Side-chain swaps in a minibinder against ketol-acid reductoisomerase

The surface covered by the binder was formed mainly by two helical stretches of the target, where exposed aliphatic and aromatic side chains lay among polar and charged ones. The target was the C-terminal knotted domain of ketol-acid reductoisomerase (NADP(+)) from Buchnera aphidicola subsp. Acyrthosiphon pisum, and the binder was a 93-residue minibinder. All structures and outcomes described here were computed, and none was measured.

Target sequence: SFIAEVKSDLMGEQTILCGMLQTASLLCYEKLITEKCNPAYSAKLIQNGWETITESLKHGGITLMMDRLSNSSKIRAYKLSKEIKKILSPLFQKHMDDIISGEFSNEMMKDWENQDLKLLNWRYKTKNTSFETAPV

Starting binder sequence: MRLSAEEVARDAQLMAVSFMQKASGIYDRVARRGLSSRRFRRALRRRLRRLTRHYARKMRAHVRENNVSPAARRALRFYIRVFREFARRLVRQ

Computed backbone of the complex, before any changes:
Amino acid sequence: SFIAEVKSDLMGEQTILCGMLQTASLLCYEKLITEKCNPAYSAKLIQNGWETITESLKHGGITLMMDRLSNSSKIRAYKLSKEIKKILSPLFQKHMDDIISGEFSNEMMKDWENQDLKLLNWRYKTKNTSFETAPV
Amino acid sequence: MRLSAEEVARDAQLMAVSFMQKASGIYDRVARRGLSSRRFRRALRRRLRRLTRHYARKMRAHVRENNVSPAARRALRFYIRVFREFARRLVRQ
């Protein structure tokens, strides 16, 4: 049904993926800068990395995406994925519960009624981060 | 009746969030075309009108199939108004 498609679209899901991609990008950048890597190179490395990773995933799934890595990098990524799953599993469940209960949509309607004030403030802060302002 | 009026209203609210995401995506795609302000607003308005009609039709069908009480019909009218207002707000940006 259409409502089932709507729920699936919300769950299968740009919100959590964008949150993950945003967080992973910023954390990776911060660690590179702490190790005194060039800011513009670091930003570009992350940007190009996501392009390559997502293109591989699109064309050949998780297997092709992982096949780009050396054997040692694959092993490390698999170990990290287990720890990441423990952290993300409750967040995915919470988001799905919020969609079903109506809490997600209620929050979005409240922000819309406040003329997107929270969203505009977040966008302003993000646009001014060093990741976004790094020289090309 | 297959759903309570509260359940239908909750589903309508989810459809409204889905509408907002789709409408924002349309905005971004039209903005990338580099049109003049007048052509941008015309193209955006046309696409958002189509989306609004599609979501309104689906929401009316959902109410019709699951709960036709006055409370469910009030929720329907409310969320169709939300679609239209959100679309108008995007065009004014």

In the starting model, binder helix 1 ran across both stretches, helix 2 rested against target Phe2 and Ile3, and helix 3 met target Met109 and Trp112. Every swap was made in the binder. Each mutant was built from and compared with the reference, the best design up to that point.

Isoleucine in place of His62 was predicted to weaken binding. The histidine, in helix 2, had leaned on target Ile3. Although isoleucine might seem a natural partner for that residue, the mutant could not be placed reliably on the target, leaving the cause unclear.

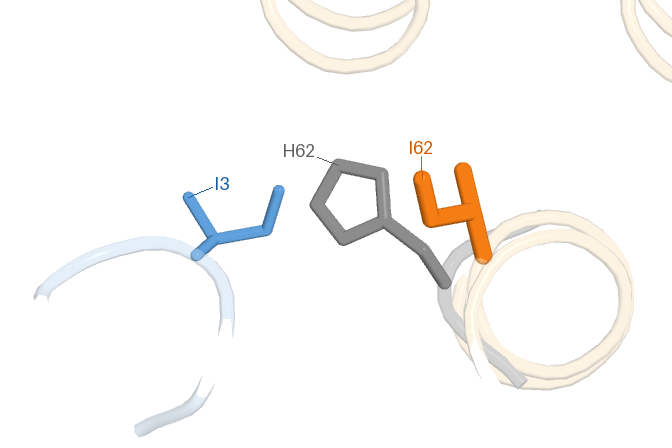
Isoleucine in place of His62 near target Ile3, with the old binder overlaid on the new pose (old side chain gray, new orange, target residues blue). These views use one predicted model apiece and draw its polar contacts as dashes; the discussion ignores those that don't recur across predictions.

With arginine in place of Gln13, predicted affinity rose slightly. The glutamine, in helix 1, had hydrogen-bonded to target Ser105 and touched Met109. Arginine kept these contacts, met target Asn106 and formed a hydrogen bond to the backbone of target Gly102, presumably helped by its longer reach. This mutant became the reference.

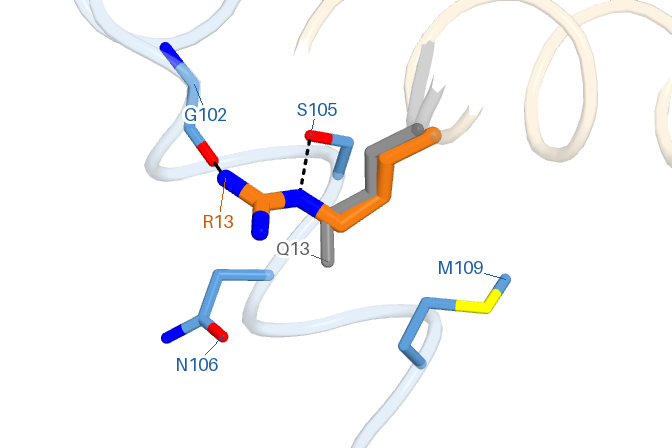
Arginine in place of Gln13, with target Gly102, Ser105, Asn106 and Met109.

Aspartate in place of Leu14 and methionine in place of Ser18 gave a predicted loss. In helix 1, the leucine had nestled against target Ile3, Lys7 and Ile99, and the serine against Val6. No dependable complex emerged. Burying a carboxylate in these largely nonpolar surroundings was a plausible cost, though the swaps were not separated.

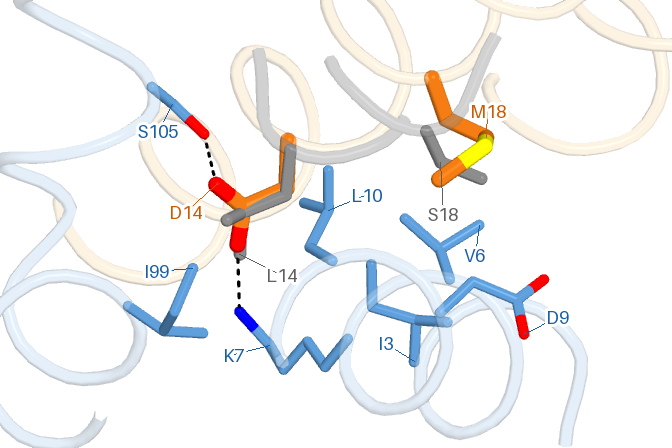
Aspartate and methionine in place of Leu14 and Ser18, near target Ile3, Val6, Lys7 and Ile99.

Tyrosines in place of Ser18 and Asp28 were predicted to strengthen binding, and both were carried forward. Where serine had reached only target Val6, Tyr18 also lay against Asp9 and Leu10 and hydrogen-bonded to Asp9, a setting suited to a ring with a polar tip. Binder Leu14 gained target Val6 and Leu10, while binder Lys22 lost its salt bridge to Asp9. Position 28 made no lasting contact before or after, so Tyr18 seemed the likelier contributor, although it was not tested alone.

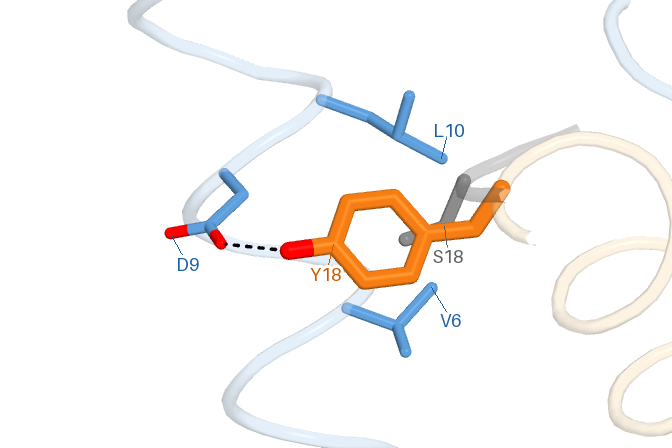
Tyrosine in place of Ser18, with target Val6, Asp9 and Leu10.

Glutamate in place of Asp11 left predicted affinity about the same, and the reference stood. Either acid at this helix 1 position touched target Ile3 and formed a salt bridge with Lys7, suggesting that the extra methylene mattered little.

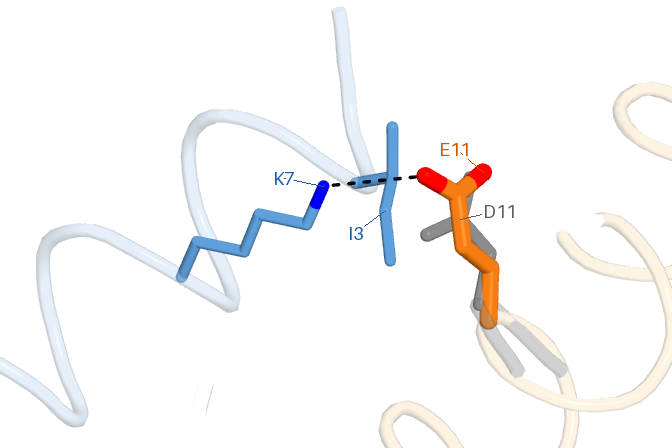
Glutamate in place of Asp11, beside target Ile3 and Lys7.

Histidine in place of Lys58 probably ranked lower and was not kept. Both side chains rested on target Phe2 from helix 2, so the local contact offered no explanation. Among the changes elsewhere, binder Arg89 lost a salt bridge to target Asp116, and binder Gln21 gained a hydrogen bond to target Glu13.

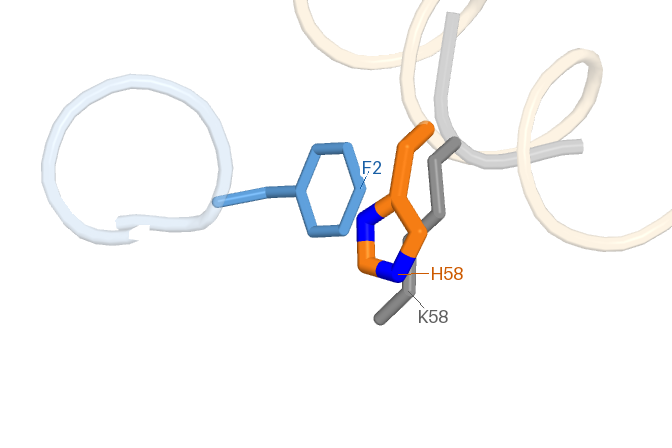
Histidine in place of Lys58, beside target Phe2.

Asparagine in place of Arg13, with tyrosine in place of Gln21, produced a large predicted loss. Asparagine hydrogen-bonded to target Ser105 and Asn106 but no longer reached Gly102 or Met109. Binder Gln21 had only grazed target Leu10, whereas the tyrosine hydrogen-bonded to target Glu13 and Gln14. Binder Val17 and Phe86 also parted from target Met108 and Trp112, respectively. The new polar bonds apparently did not compensate for what was lost.

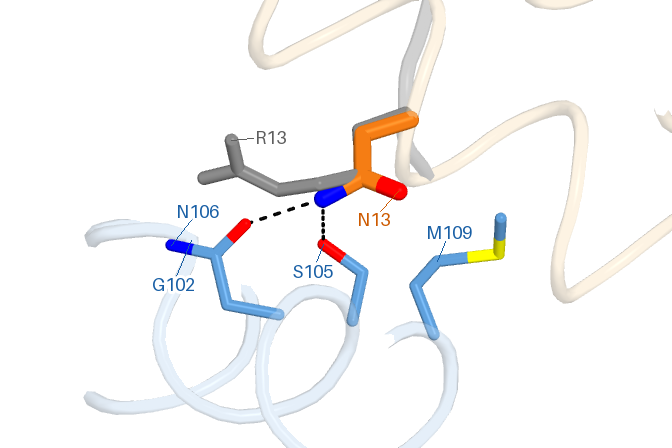
Asparagine in place of Arg13, with target Gly102, Ser105, Asn106 and Met109.

A mutant with threonines in place of Arg13 and Val17, isoleucine in place of Met20 and serine in place of Arg89 ranked far lower. Besides the Arg13 hydrogen bonds, the reference had set Val17 against target Phe104, Ser105, Met108 and Met109, Met20 against Met109 and Trp112, and Arg89 against Trp112 and Asp116. The mutant had no credible bound arrangement, and no single swap could be blamed.

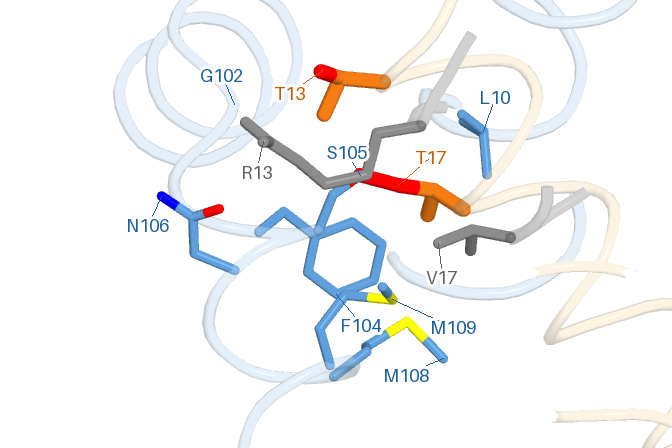
Threonines in place of Val17 and Arg13, near target Gly102, Phe104, Ser105, Met108 and Met109.

Isoleucine in place of Met15 and methionine in place of Gln21 made no appreciable difference to the ranking, and the pair was set aside. In helix 1, isoleucine covered target Phe2 and Ile3 as its predecessor had. Met21 turned a glancing contact with target Leu10 into packing against Leu10 and Gln14, without evident net benefit.

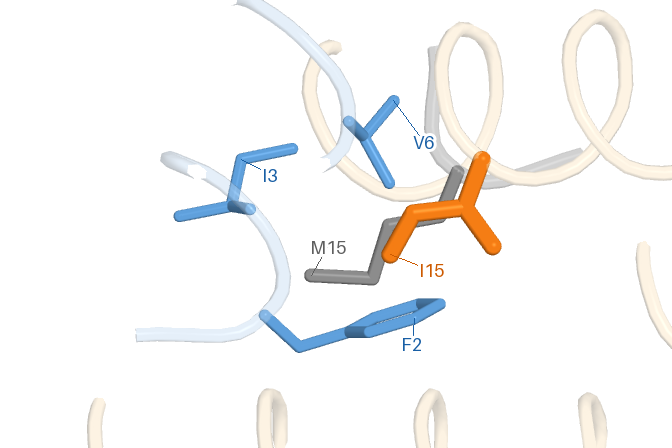
Isoleucine in place of Met15, with target Phe2, Ile3 and Val6.

Glutamates in place of Asp11 and Arg64, isoleucine in place of Met15 and arginine in place of Gln93 together gave a slight predicted gain. Positions 11 and 15 kept their partners, position 64 in helix 2 had no persistent target contact, and the terminal Arg93 only brushed target Asp116. Binder Met20 additionally reached target Met108. These small changes did not identify the source of the gain, and all four swaps entered the reference.

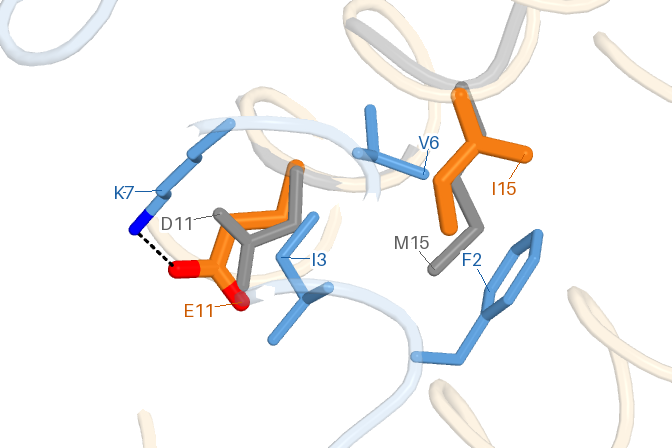
Isoleucine and glutamate in place of Met15 and Asp11, with target Phe2, Ile3, Val6 and Lys7.

With asparagine in place of Arg13 and leucine in place of Ile15, predicted affinity fell sharply. Asparagine again bonded to target Ser105 and Asn106 while giving up Gly102 and Met109, and leucine held target Phe2 but lost Ile3. A second large loss involving asparagine suggested that it was too short here, although each time another swap accompanied it.

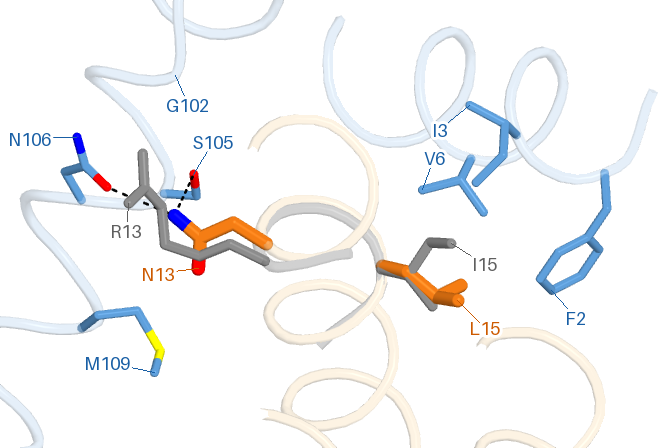
Asparagine and leucine in place of Arg13 and Ile15, near target Phe2, Ile3, Gly102, Ser105 and Asn106.

Glutamine in place of Arg13 and serine in place of Tyr18, both starting residues, were predicted to weaken binding. Glutamine lacked the bond to the target Gly102 backbone, and serine retained target Val6 without Asp9 or Leu10. Binder Leu14 also lost target Val6 and Leu10, so helix 1 appeared less fully seated.

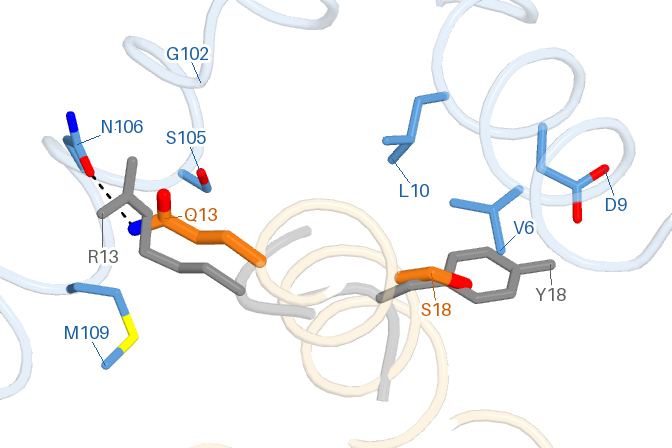
Glutamine and serine in place of Arg13 and Tyr18, near target Val6, Asp9, Leu10, Gly102 and Ser105.

Threonine in place of Ser4, aspartate in place of Glu11, histidine in place of Lys58 and glutamate in place of Ala61 together ranked level with the reference, which was retained. Positions 4 and 61 made no stable target contact, Asp11 preserved the salt bridge to target Lys7, and His58 stayed on target Phe2. Any cost of that histidine therefore seemed small or dependent on context.

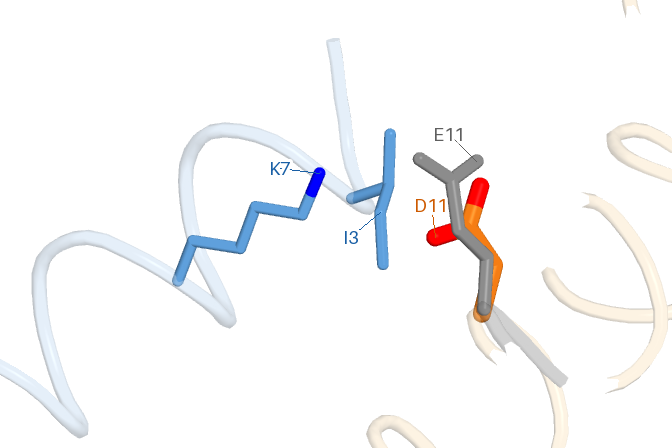
Aspartate in place of Glu11, beside target Ile3 and Lys7.

Valine in place of Phe86 and phenylalanine in place of Arg89 brought a large predicted loss. Both helix 3 positions still touched target Trp112, and Phe89 added target Met109 and Glu113. However, the binder shifted, and its Arg13 exchanged hydrogen bonds with target Gly102 and Ser105 for one to the Ile100 backbone. Reshaping the packing around the tryptophan may thus have displaced helix 1.

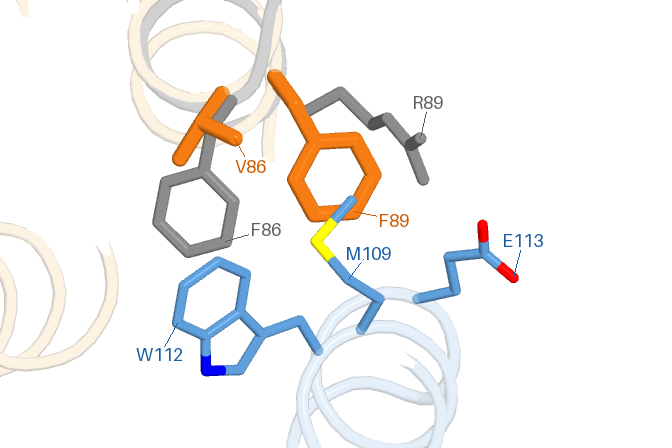
Phenylalanine and valine in place of Arg89 and Phe86, near target Met109, Trp112 and Glu113, with the old binder overlaid on the new pose.

With tyrosine in place of Leu14, tryptophans in place of Val82 and Glu85, and methionine in place of Phe86, predicted affinity fell steeply. Leu14 had fitted among target Val6, Lys7, Leu10 and Ile99, and the other three had lined target Trp112. The larger rings may have crowded both patches, but the modelled complex was too uncertain to show this.

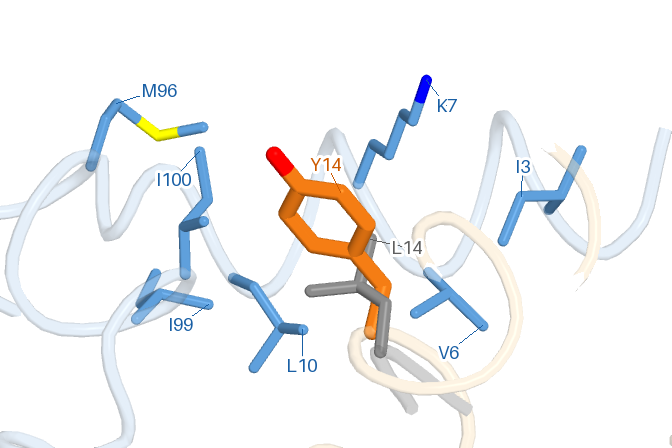
Tyrosine in place of Leu14, near target Val6, Lys7, Leu10 and Ile99, with the old binder overlaid on the new pose.

Glutamate in place of Ala16 and leucine in place of Val17 were predicted to weaken binding greatly. The alanine had just skimmed target Met109, and the valine had sat against target Ser105 and Met108. No trustworthy placement was found, perhaps because this close approach of helix 1 left little room for added bulk or charge.

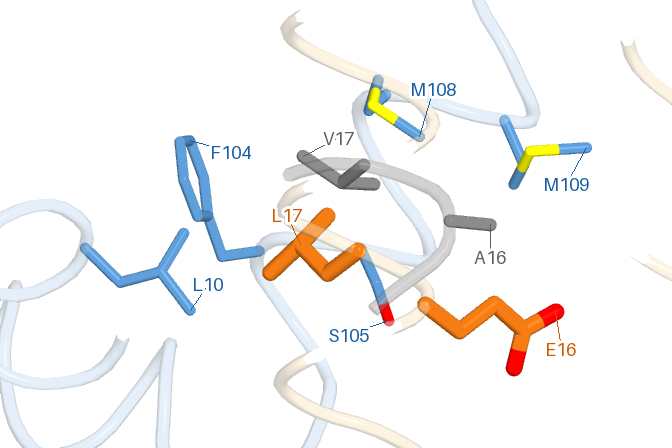
Leucine and glutamate in place of Val17 and Ala16, near target Ser105, Met108 and Met109.

Tyrosine in place of Ile15 ranked lower. The ring still contacted target Phe2 and Ile3, but binder Leu14 lost target Val6 and Leu10, and binder Met20 lost target Met109. Despite some new contacts nearby, tyrosine seemed to seat the helix less well than isoleucine or methionine.

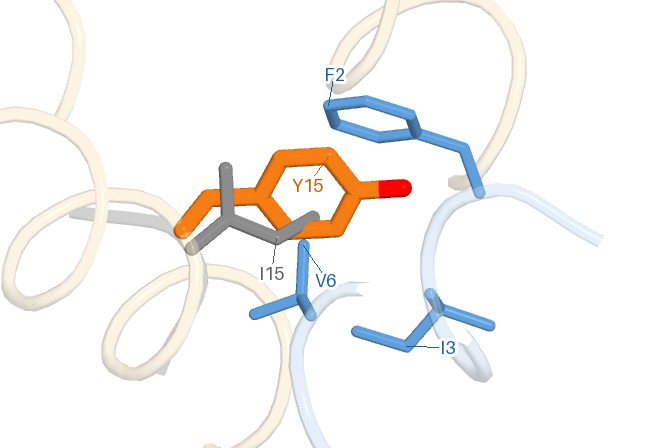
Tyrosine in place of Ile15, with target Phe2, Ile3 and Val6.

Glutamine in place of Arg13, made alone, gave a predicted loss. It hydrogen-bonded to target Ser105 and Asn106 and touched Met109, but the bond to the Gly102 backbone disappeared, and binder Leu14 again left target Val6 and Leu10. This isolated arginine's advantage and supported the inference that its reach to the target loop mattered.

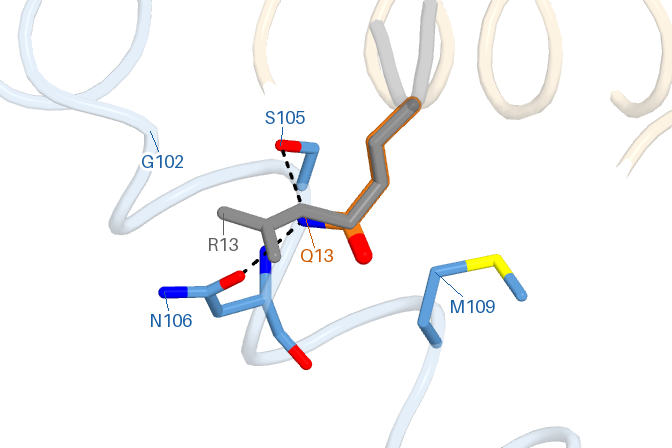
Glutamine in place of Arg13, with target Gly102, Ser105, Asn106 and Met109.

The mutant with proline in place of Val17 and isoleucine in place of Tyr18 ranked far lower. The original pair had spanned both target stretches, from Ser105 and Met108 to Val6, Asp9 and Leu10, and the mutant yielded no well-defined complex. Proline tends to disrupt helices, and isoleucine lacks a hydroxyl for target Asp9, so either could have contributed.

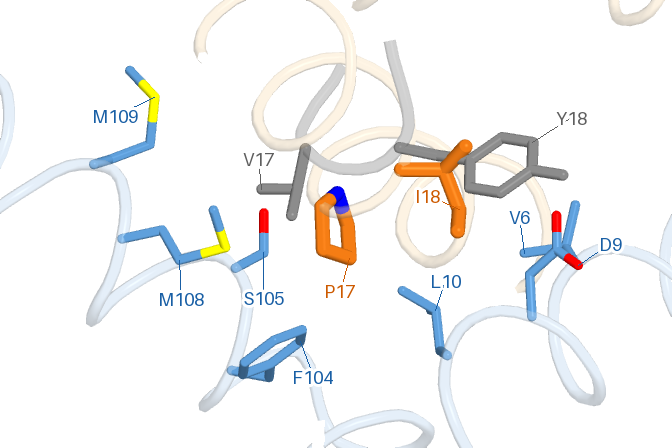
Proline and isoleucine in place of Val17 and Tyr18, near target Val6, Asp9, Leu10, Ser105 and Met108.

The best design overall was the reference carrying Glu11, Arg13, Ile15, Tyr18, Tyr28, Glu64 and Arg93. It ranked far higher than the starting binder, and its interface was predicted with moderate confidence.

Final binder sequence: MRLSAEEVAREARLIAVYFMQKASGIYYRVARRGLSSRRFRRALRRRLRRLTRHYARKMRAHVEENNVSPAARRALRFYIRVFREFARRLVRR

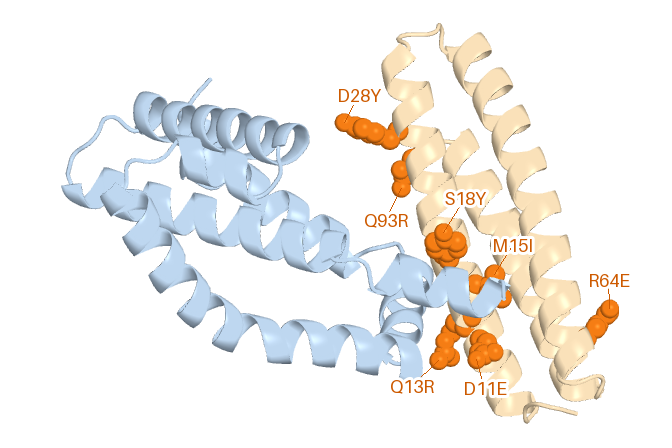
The final complex, with the target pale blue, the binder pale orange and side chains that differ from the start as orange spheres.

The predictions favored a binder whose helix 1 joined both target stretches. Position 13 did best with arginine, which reached target Ser105 and the Gly102 backbone, and position 18 probably with tyrosine, which covered target Val6 and Leu10 while bonding to Asp9. Around them, the favored designs kept aliphatic side chains: Leu14, Val17, Met20 and isoleucine or methionine at 15. Either acid served at 11, opposite target Lys7. Binder Tyr55, Lys58 and His62 covered target Phe2 and Ile3, while binder Val82, Glu85, Phe86 and Arg89 surrounded target Trp112.

Single swaps argued against glutamine at binder position 13, tyrosine at 15 and isoleucine at 62. Combined swaps argued, less specifically, against still shorter residues at 13, charge or bulk at 14 and 16, leucine, threonine or proline at 17, and remodelling the cluster around target Trp112. Added contacts were generally not favored when they came at the expense of these central ones.